The target was a DUF6898 domain-containing protein from Pseudomonadota. Its binding site combined a stretch of beta strands with a neighboring helix rich in basic side chains.

Target sequence: MASTPQDVIIEFITIGNAVKVTAVCTVTGREVSIVGDPKASKKELENLAVRKLAYVLQKDAEKNAPSGGKGILA

Starting design, an 87-residue minibinder: SRRLFKMLTPRILREIKKEARKAVVLLKKGVNPVVVNMVVDGLKIEATFYRDDNNDSGVYSILVTVGKDRLTMWFDDDRDKLFVPPQ

Here is the predicted structure of the unmutated complex.
Amino acid sequence: MASTPQDVIIEFITIGNAVKVTAVCTVTGREVSIVGDPKASKKELENLAVRKLAYVLQKDAEKNAPSGGKGILA
Amino acid sequence: SRRLFKMLTPRILREIKKEARKAVVLLKKGVNPVVVNMVVDGLKIEATFYRDDNNDSGVYSILVTVGKDRLTMWFDDDRDKLFVPPQ
Repeated sequence: MASTPQDVIIEFITIGNAVKVTAVCTVTGREVSIVGDPKASKKELENLAVRKLAYVLQKDAEKNAPSGGKGILA
Repeated sequence: SRRLFKMLTPRILREIKKEARKAVVLLKKGVNPVVVNMVVDGLKIEATFYRDDNNDSGVYSILVTVGKDRLTMWFDDDRDKLFVPPQ
């Protein structure tokens, strides 16, 4: 049970010579995308999108934290 | 990707960051993606800057390509920070 992301939906959309990979947190509605090479593995692309979602969610939490949030994690 | 990471000198990183700042202006205006081709220290570098469609997270995904090598970077506009995604 790790500290997994909340429910996350991953979508892949090919755009010419690239692929857009979108990660959506179904609990918060936060949506992010990365752009990658369609020849890269789906696991690698998914991992990047999930990591971006986690990064953005942490930024959101920092905006609401009374102690001014922490950018230290990255 | 790790091979490309080693090729990105501080000078190259400064140039990519400079282009990221300019790209963000266009991305916020709806130009998405923004493709930049540059030559730095004899290396031909293509950087593609991408904004999220439904909200502006302030974090822009960048695909950096040199020859056959590719590396993903992020630019956090709020923090003026260019970096390789943390693991």

The target's strands presented Lys20 and the run from Arg30 to Gly36, followed by Asp37 in a loop, while its helix presented Leu48, Arg51, Lys52, Tyr55, Val56 and Lys59. All structures and binding outcomes here were predicted from modeled complexes, not measured.

## Mutant 1: L63V/P85I

The binder's Leu63, in its third strand, rested on target Gly36, and its loop residue Pro85 on target Leu48. The L63V/P85I mutant was essentially unchanged in predicted binding, so the starting design was kept. Val63 met target Val35 instead, and Ile85 only grazed target Leu48 and Arg51, suggesting an exchange of comparable nonpolar contacts.

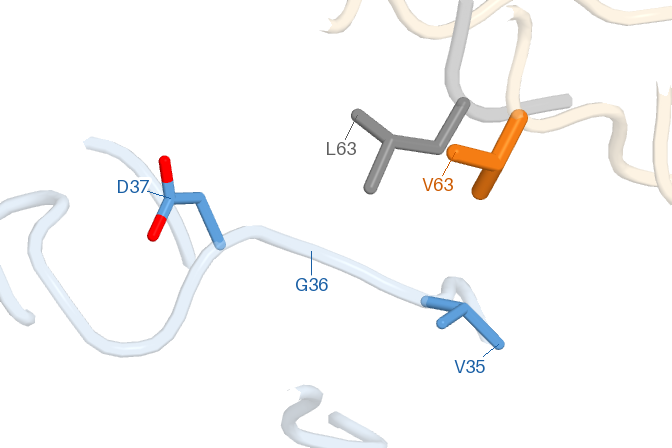
L63V is shown with the old side chain in gray, the new one in orange, and target Val35, Gly36 and Asp37 in blue. The close-ups each come from a single predicted structure, whose polar contacts are dashed; the description keeps to bonds found in a majority of the models.

## Mutant 2: L63D

The same leucine over target Gly36 was next replaced by an acid. L63D moved predicted binding in neither direction and was not kept. Asp63 made no lasting contact with the target, which suggested that the leucine had contributed little.

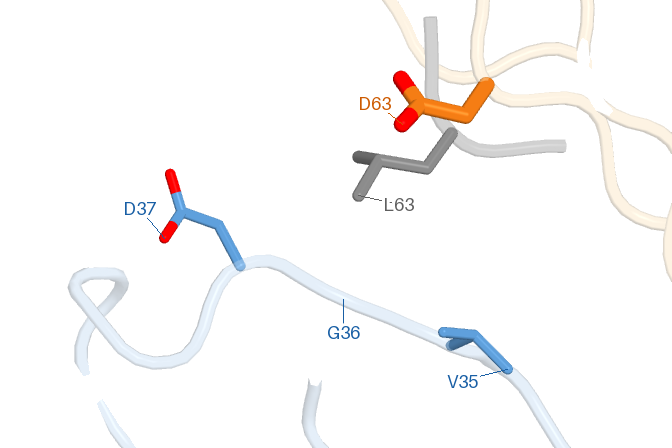
L63D is shown with target Val35, Gly36 and Asp37.

## Mutant 3: D52K

The binder's loop residue Asp52 touched target Val32, hydrogen-bonded to the backbone of target Ser33 and formed a salt bridge with target Lys52. With D52K, predicted binding weakened. The new lysine found no steady partner, so reversing the charge probably removed a link to both the strand and the helix of the target.

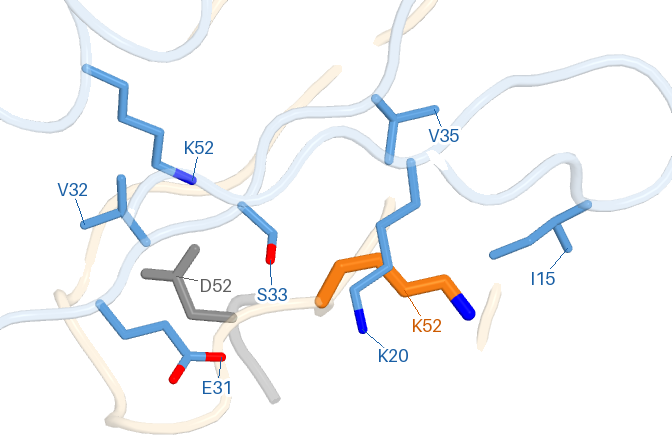
D52K is shown with nearby target residues, including Val32, Ser33 and Lys52.

## Mutant 4: D76W/P85W

Asp76, in the binder's fourth strand, hydrogen-bonded to target Tyr55 and paired with target Lys59, while binder Pro85 lay against target Leu48. Computed affinity following D76W/P85W turned out lower. The tryptophans touched Tyr55 and Leu48 respectively, but the aspartate's hydrogen bond and salt bridge were gone. That loss was a plausible cause, although this mutant could not separate the substitutions.

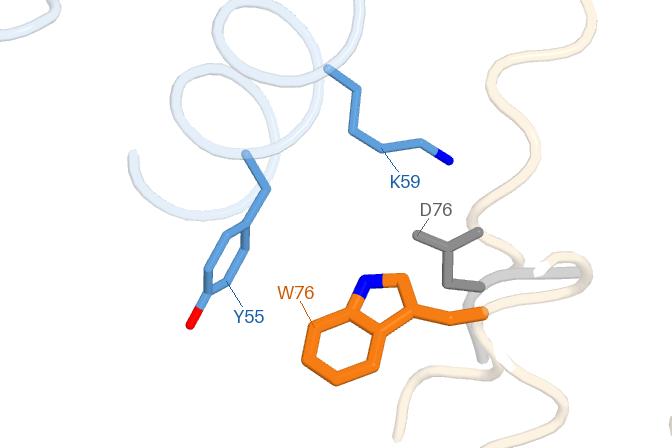
D76W is shown with target Tyr55 and Lys59.

## Mutant 5: Y50A

Tyr50, in the binder's second strand, lay across target Lys20, Ser33 and Val35 and hydrogen-bonded to the lysine. The prediction for Y50A was an improvement, and it became the best design so far. Ala50 retained only the Val35 contact, and binder Asp53 came close to the like-charged target Glu31. These contacts did not explain the gain.

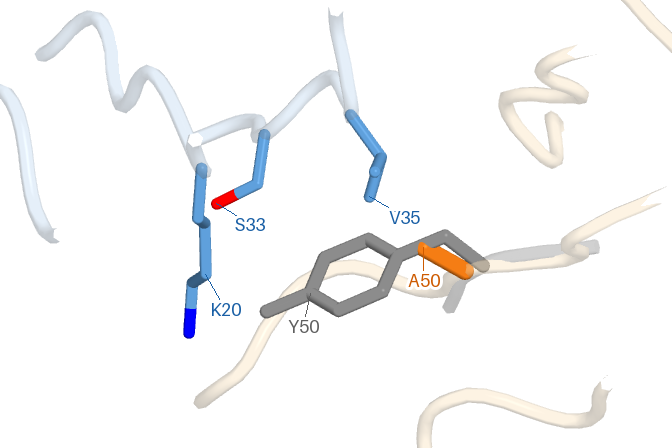
Y50A is shown with target Lys20, Ser33 and Val35.

## Mutant 6: S57K/T72I

The binder's loop residue Ser57 touched target Val56, and Thr72 in its fourth strand brushed target Val35 and Leu48. In the modeled complex, S57K/T72I bound far less favorably than the best design so far.

Ile72 settled against target Ile34 and Leu48. Lys57 gained a salt bridge to target Asp60 but also approached the positive target residues Arg30 and Lys63, and hydrogen bonds to target Glu31 and Lys52 were lost elsewhere. Charge repulsion may have outweighed the new contacts, though either substitution could have been responsible.

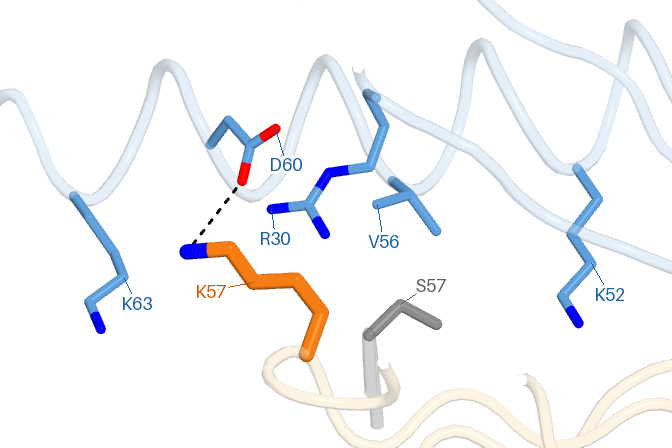
S57K is shown with target Arg30, Lys52, Val56, Asp60 and Lys63.

## Mutant 7: D78W

Asp78, in a binder loop, formed a salt bridge with target Lys59. The D78W mutant was impaired in predicted binding. Trp78 still lay against the lysine, but nonpolar contact apparently could not replace a complementary charge.

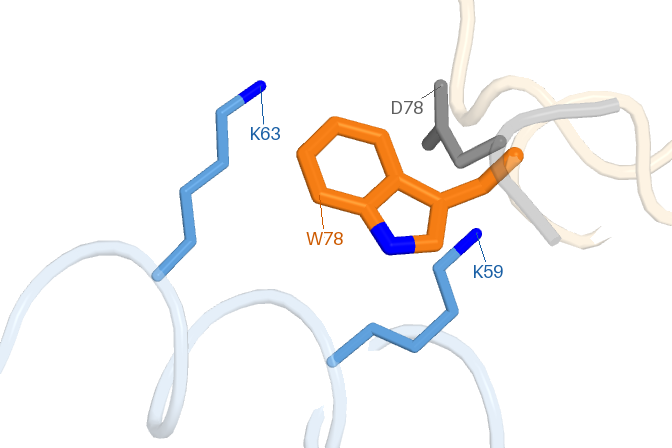
D78W is shown with target Lys59 and Lys63.

## Mutant 8: S61L

Ser61, in the binder's third strand, touched target Ile34 and hydrogen-bonded to the backbone of target Val35. S61L pushed predicted binding sharply downward. Leu61 made no stable contact, the binder moved on the target, and binder Asp52 lost its hold on target Val32 and Ser33. A larger side chain with no hydroxyl probably could not fit so close to the target's backbone.

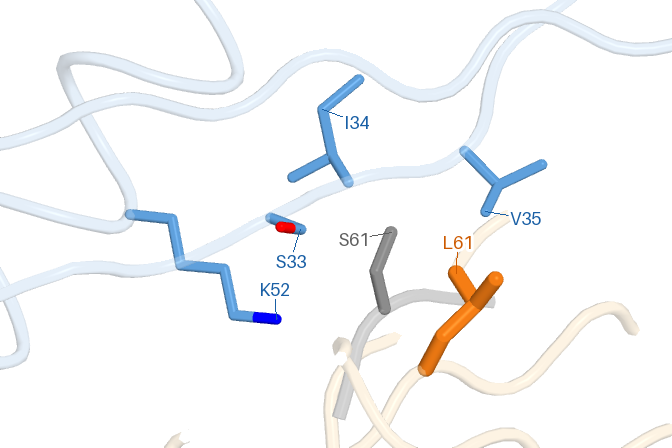
S61L is shown with target Ser33, Ile34, Val35 and Lys52.

## Mutant 9: V59W

Val59, also in the binder's third strand, nestled among Lys52, Tyr55, Val56 and Lys59 of the target helix. With V59W, predicted binding weakened greatly. Trp59 kept a backbone hydrogen bond to target Lys52 but no longer fitted against that residue, and binder Pro86 lost its hydrogen bond to target Arg51. The indole was probably too large for a space that suited valine.

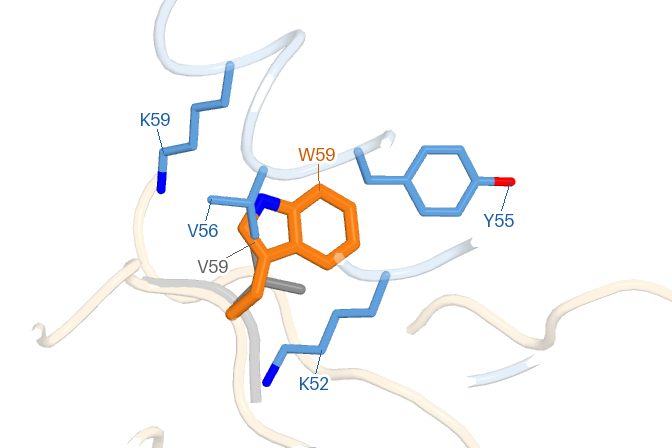
V59W is shown with target Lys52, Tyr55, Val56 and Lys59.

## Mutant 10: R70A

Arg70, in the binder's fourth strand, formed a salt bridge with target Asp37. Computed affinity following R70A turned out higher, and the substitution joined Y50A in the best design so far. Ala70 still touched Asp37, and binder Pro33, Asn55 and Leu63 gained contacts with target Ile15, Arg30 and Ala18, respectively. Removing the long side chain may have let the surfaces settle together, more than repaying the lost salt bridge.

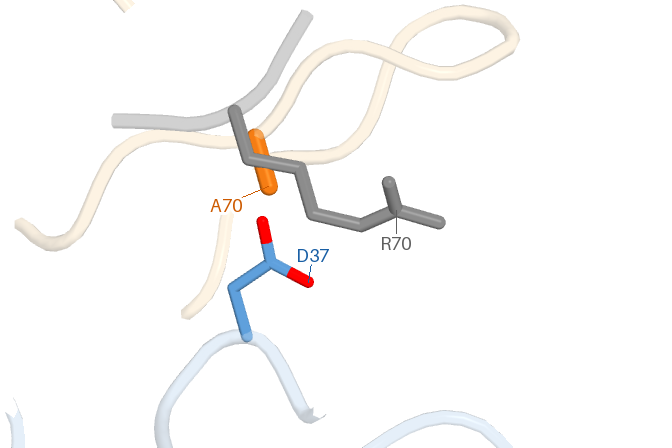
R70A is shown with target Asp37.

## Mutant 11: S61T

Binder Ser61, still against target Ile34 and bonded to the backbone of target Val35, was enlarged by a methyl group. The prediction for S61T was impaired binding, and the mutant was set aside. Thr61 preserved both interactions and also reached target Lys52, but binder Leu63 lost contact with Val35. The methyl may have disturbed the neighboring fit.

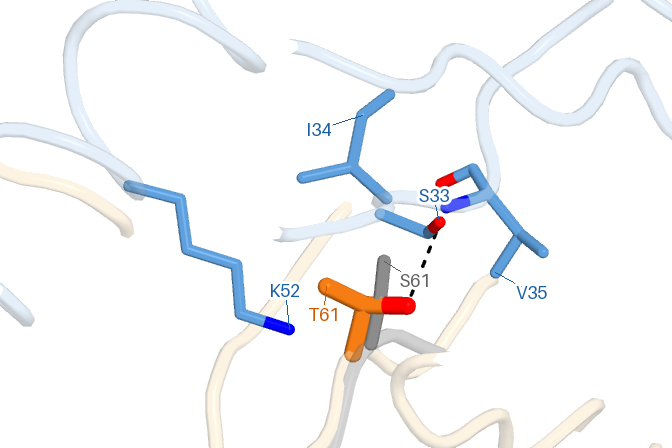
S61T is shown with target Ser33, Ile34, Val35 and Lys52.

## Mutant 12: A50Y/S61T

The same substitution of binder Ser61, beside target Ile34 and Val35, was combined with a return to tyrosine at binder Ala50, which touched only Val35. In the modeled complex, A50Y/S61T bound more favorably than the best design so far and replaced it, with R70A retained.

Tyr50 also touched only Val35, but Thr61 now hydrogen-bonded to target Lys52 and the backbone of target Ser33 while lying against Ile34 and Val35. Tyrosine was thus preferred to alanine alongside Thr61, the reverse of the earlier order alongside Ser61 and Arg70. The positions appeared to be coupled, perhaps because the ring helped to seat the threonine.

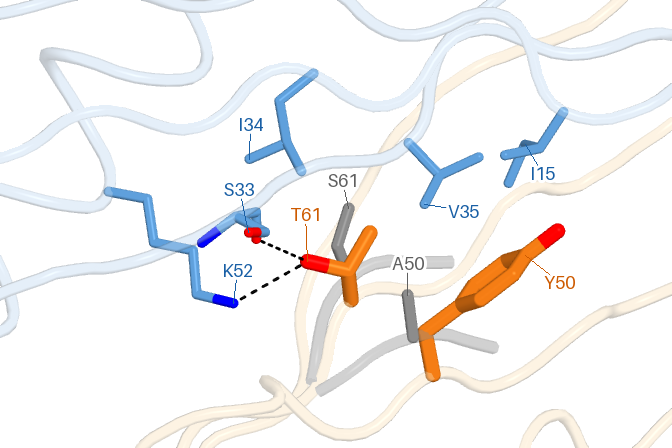
A50Y and S61T are shown with target Ile15, Ser33, Ile34, Val35 and Lys52.

## Mutant 13: W74Y

Trp74, in the binder's fourth strand, lay along target Arg51 and Lys52. The W74Y mutant was impaired in predicted binding. Tyr74 touched target Ile34 and Lys52 and hydrogen-bonded to the backbone of target Leu48, but no longer met Arg51. The broader indole probably covered the long basic side chains better.

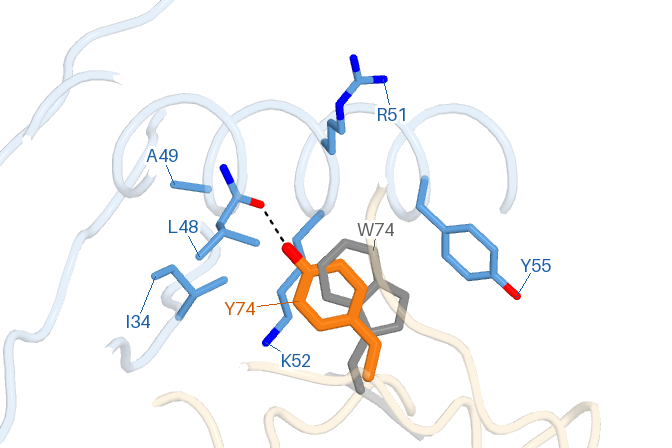
W74Y is shown with nearby target residues, including Ile34, Leu48, Arg51 and Lys52.

## Mutant 14: Y50R

The binder's restored Tyr50, in contact with target Val35, was changed to arginine. Y50R pushed predicted binding downward. Arg50 touched the same valine, so the contacts offered no clear explanation, although a charged, flexible chain may have suited that nonpolar neighbor less well.

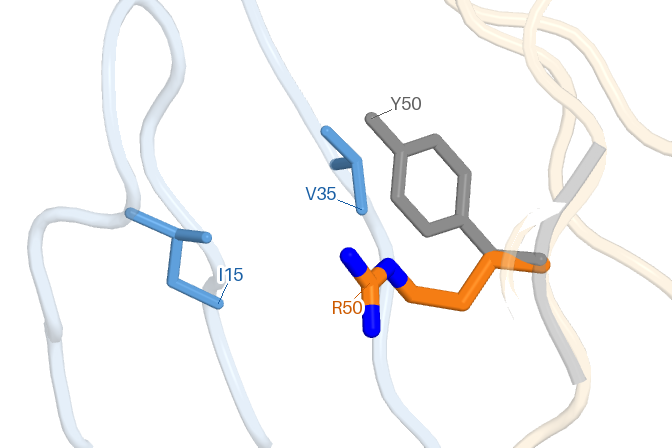
Y50R is shown with target Ile15 and Val35.

## Mutant 15: D52N/S57A

Binder Asp52 linked target Val32, Ser33 and Lys52, while binder Ser57 touched target Val56 and bonded through its backbone to target Lys59. With D52N/S57A, predicted binding weakened. Ala57 kept the serine's contacts, whereas Asn52 merely touched Ser33, without the salt bridge or hydrogen bond. Binder Asp56 took over some of those contacts, but binder Asp53 lost its pairing with target Lys20. The missing charge at position 52 was the likelier cause, consistent with D52K, though it was not isolated here.

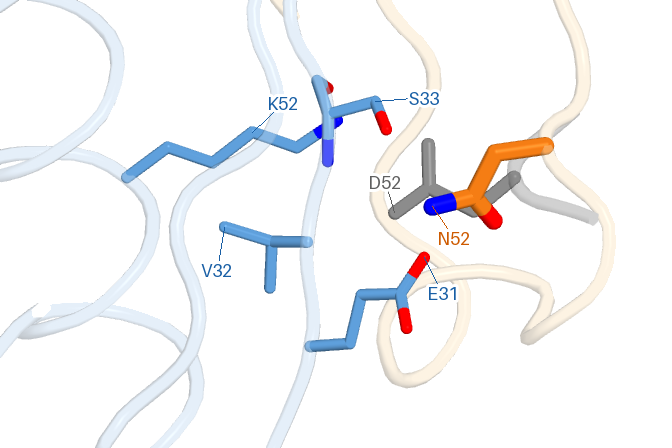
D52N is shown with target Glu31, Val32, Ser33 and Lys52.

## Mutant 16: S57W

Binder Ser57, beside target Val56 and Lys59, was next replaced by tryptophan. Computed affinity following S57W turned out about the same, and serine was retained. Trp57 kept the existing contacts and reached target Arg30, while binder Val59 lost its backbone hydrogen bond to target Lys52. The loop seemed to have room for bulk without profiting from it.

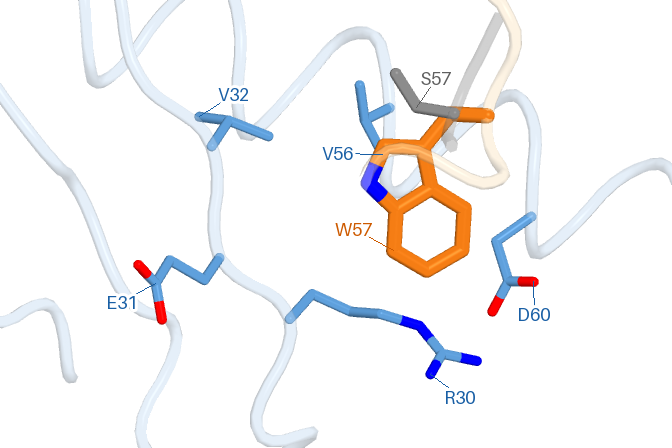
S57W is shown with target Arg30, Glu31, Val32, Val56 and Asp60.

## Mutant 17: D76W

Binder Asp76, the partner of target Tyr55 and Lys59, was now substituted alone. The prediction for D76W was a severe impairment. Trp76 had no persistent target contact, and the binder slid into a different position, losing its Ala70 contact with target Asp37. The aspartate's hydrogen bond and salt bridge probably helped to hold the interface in register, and their loss may also have accounted for the D76W/P85W result.

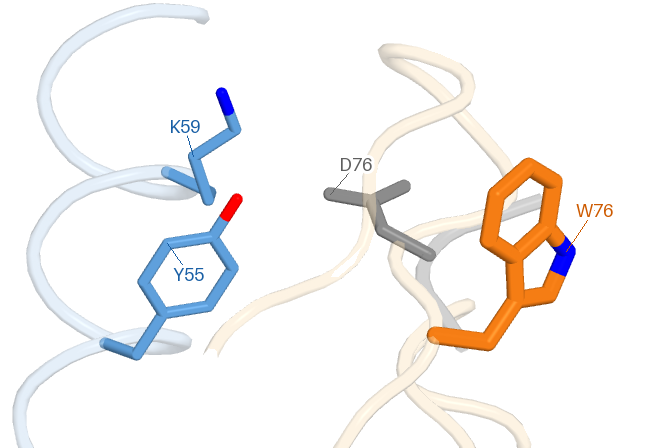
D76W is shown with target Tyr55 and Lys59.

## Mutant 18: G58A

Gly58, in a binder loop, only skimmed target Lys59. In the modeled complex, G58A bound about as favorably as the best design so far and was not adopted. Ala58 made equally slight contact, so the added methyl probably had little to act on.

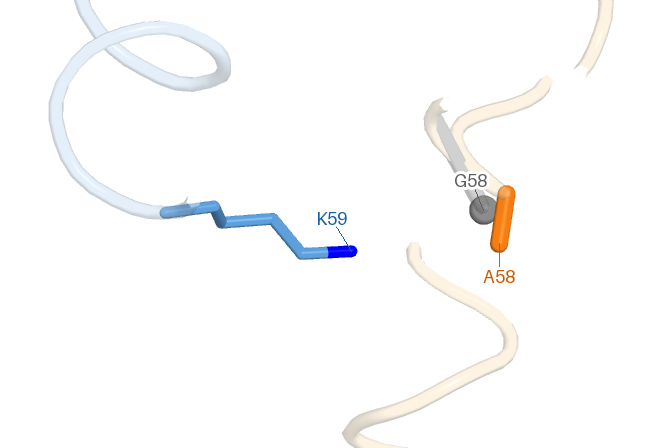
G58A is shown with target Lys59.

## Mutant 19: P85V

Pro85, near the binder's C terminus, rested on target Leu48. The P85V mutant was essentially unchanged in predicted binding, and proline stayed. Val85 touched target Arg51 as well as Leu48, while binder Val59 lost its backbone hydrogen bond to target Lys52. As with isoleucine earlier, the position seemed to accept another modest nonpolar side chain.

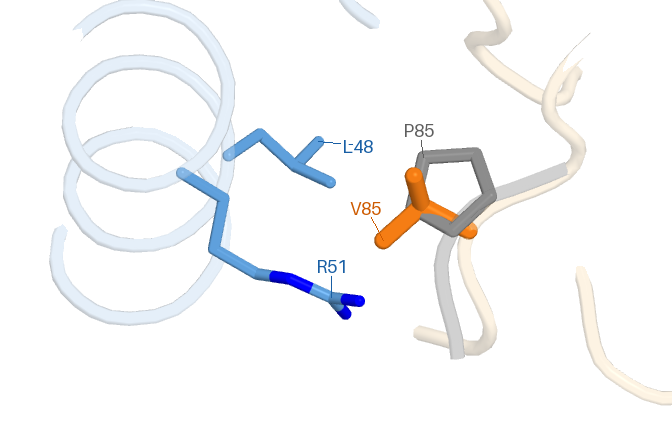
P85V is shown with target Leu48 and Arg51.

## The final design

The best design overall was mutant 12, which differed from the start by S61T/R70A and was predicted to bind far better, with a confidently modeled interface.

Final sequence: SRRLFKMLTPRILREIKKEARKAVVLLKKGVNPVVVNMVVDGLKIEATFYRDDNNDSGVYTILVTVGKDALTMWFDDDRDKLFVPPQ

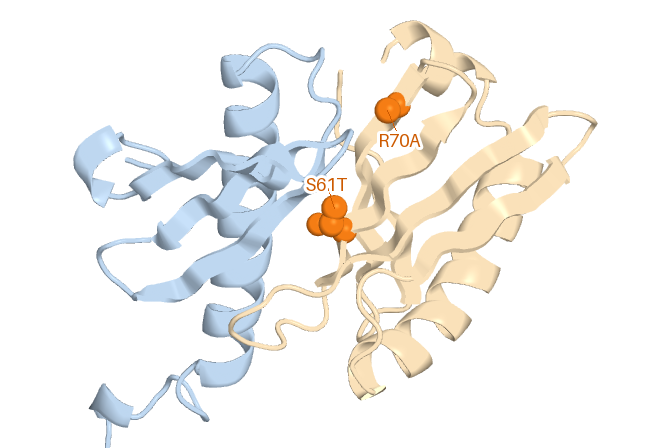
The final complex is shown with the target in pale blue, the binder in pale orange and the side chains that differ from the start as orange spheres.

## What the target wants from a binder

The predictions favored acidic side chains facing the lysines of the target helix. Binder Asp52 tied target Lys52 to the neighboring strand, binder Asp76 engaged target Tyr55 and Lys59, and binder Asp78 also paired with Lys59. Against the same helix, a compact valine was favored at binder position 59 and a broad tryptophan at 74.

Along the target's strand, the predictions favored a small hydroxyl-bearing residue at binder position 61, best as threonine together with Tyr50. Opposite target Asp37, alanine at binder position 70 was preferred to arginine despite the lost salt bridge. Binder positions 57, 58, 63 and 85 tolerated some changes without a predicted gain.

The changes to avoid, by these predictions, were bulky residues at binder positions 59 and 61, replacement of the acids at 52, 76 and 78, arginine at 50, tyrosine at 74, and possibly a positive charge at 57 near target Arg30 and Lys63.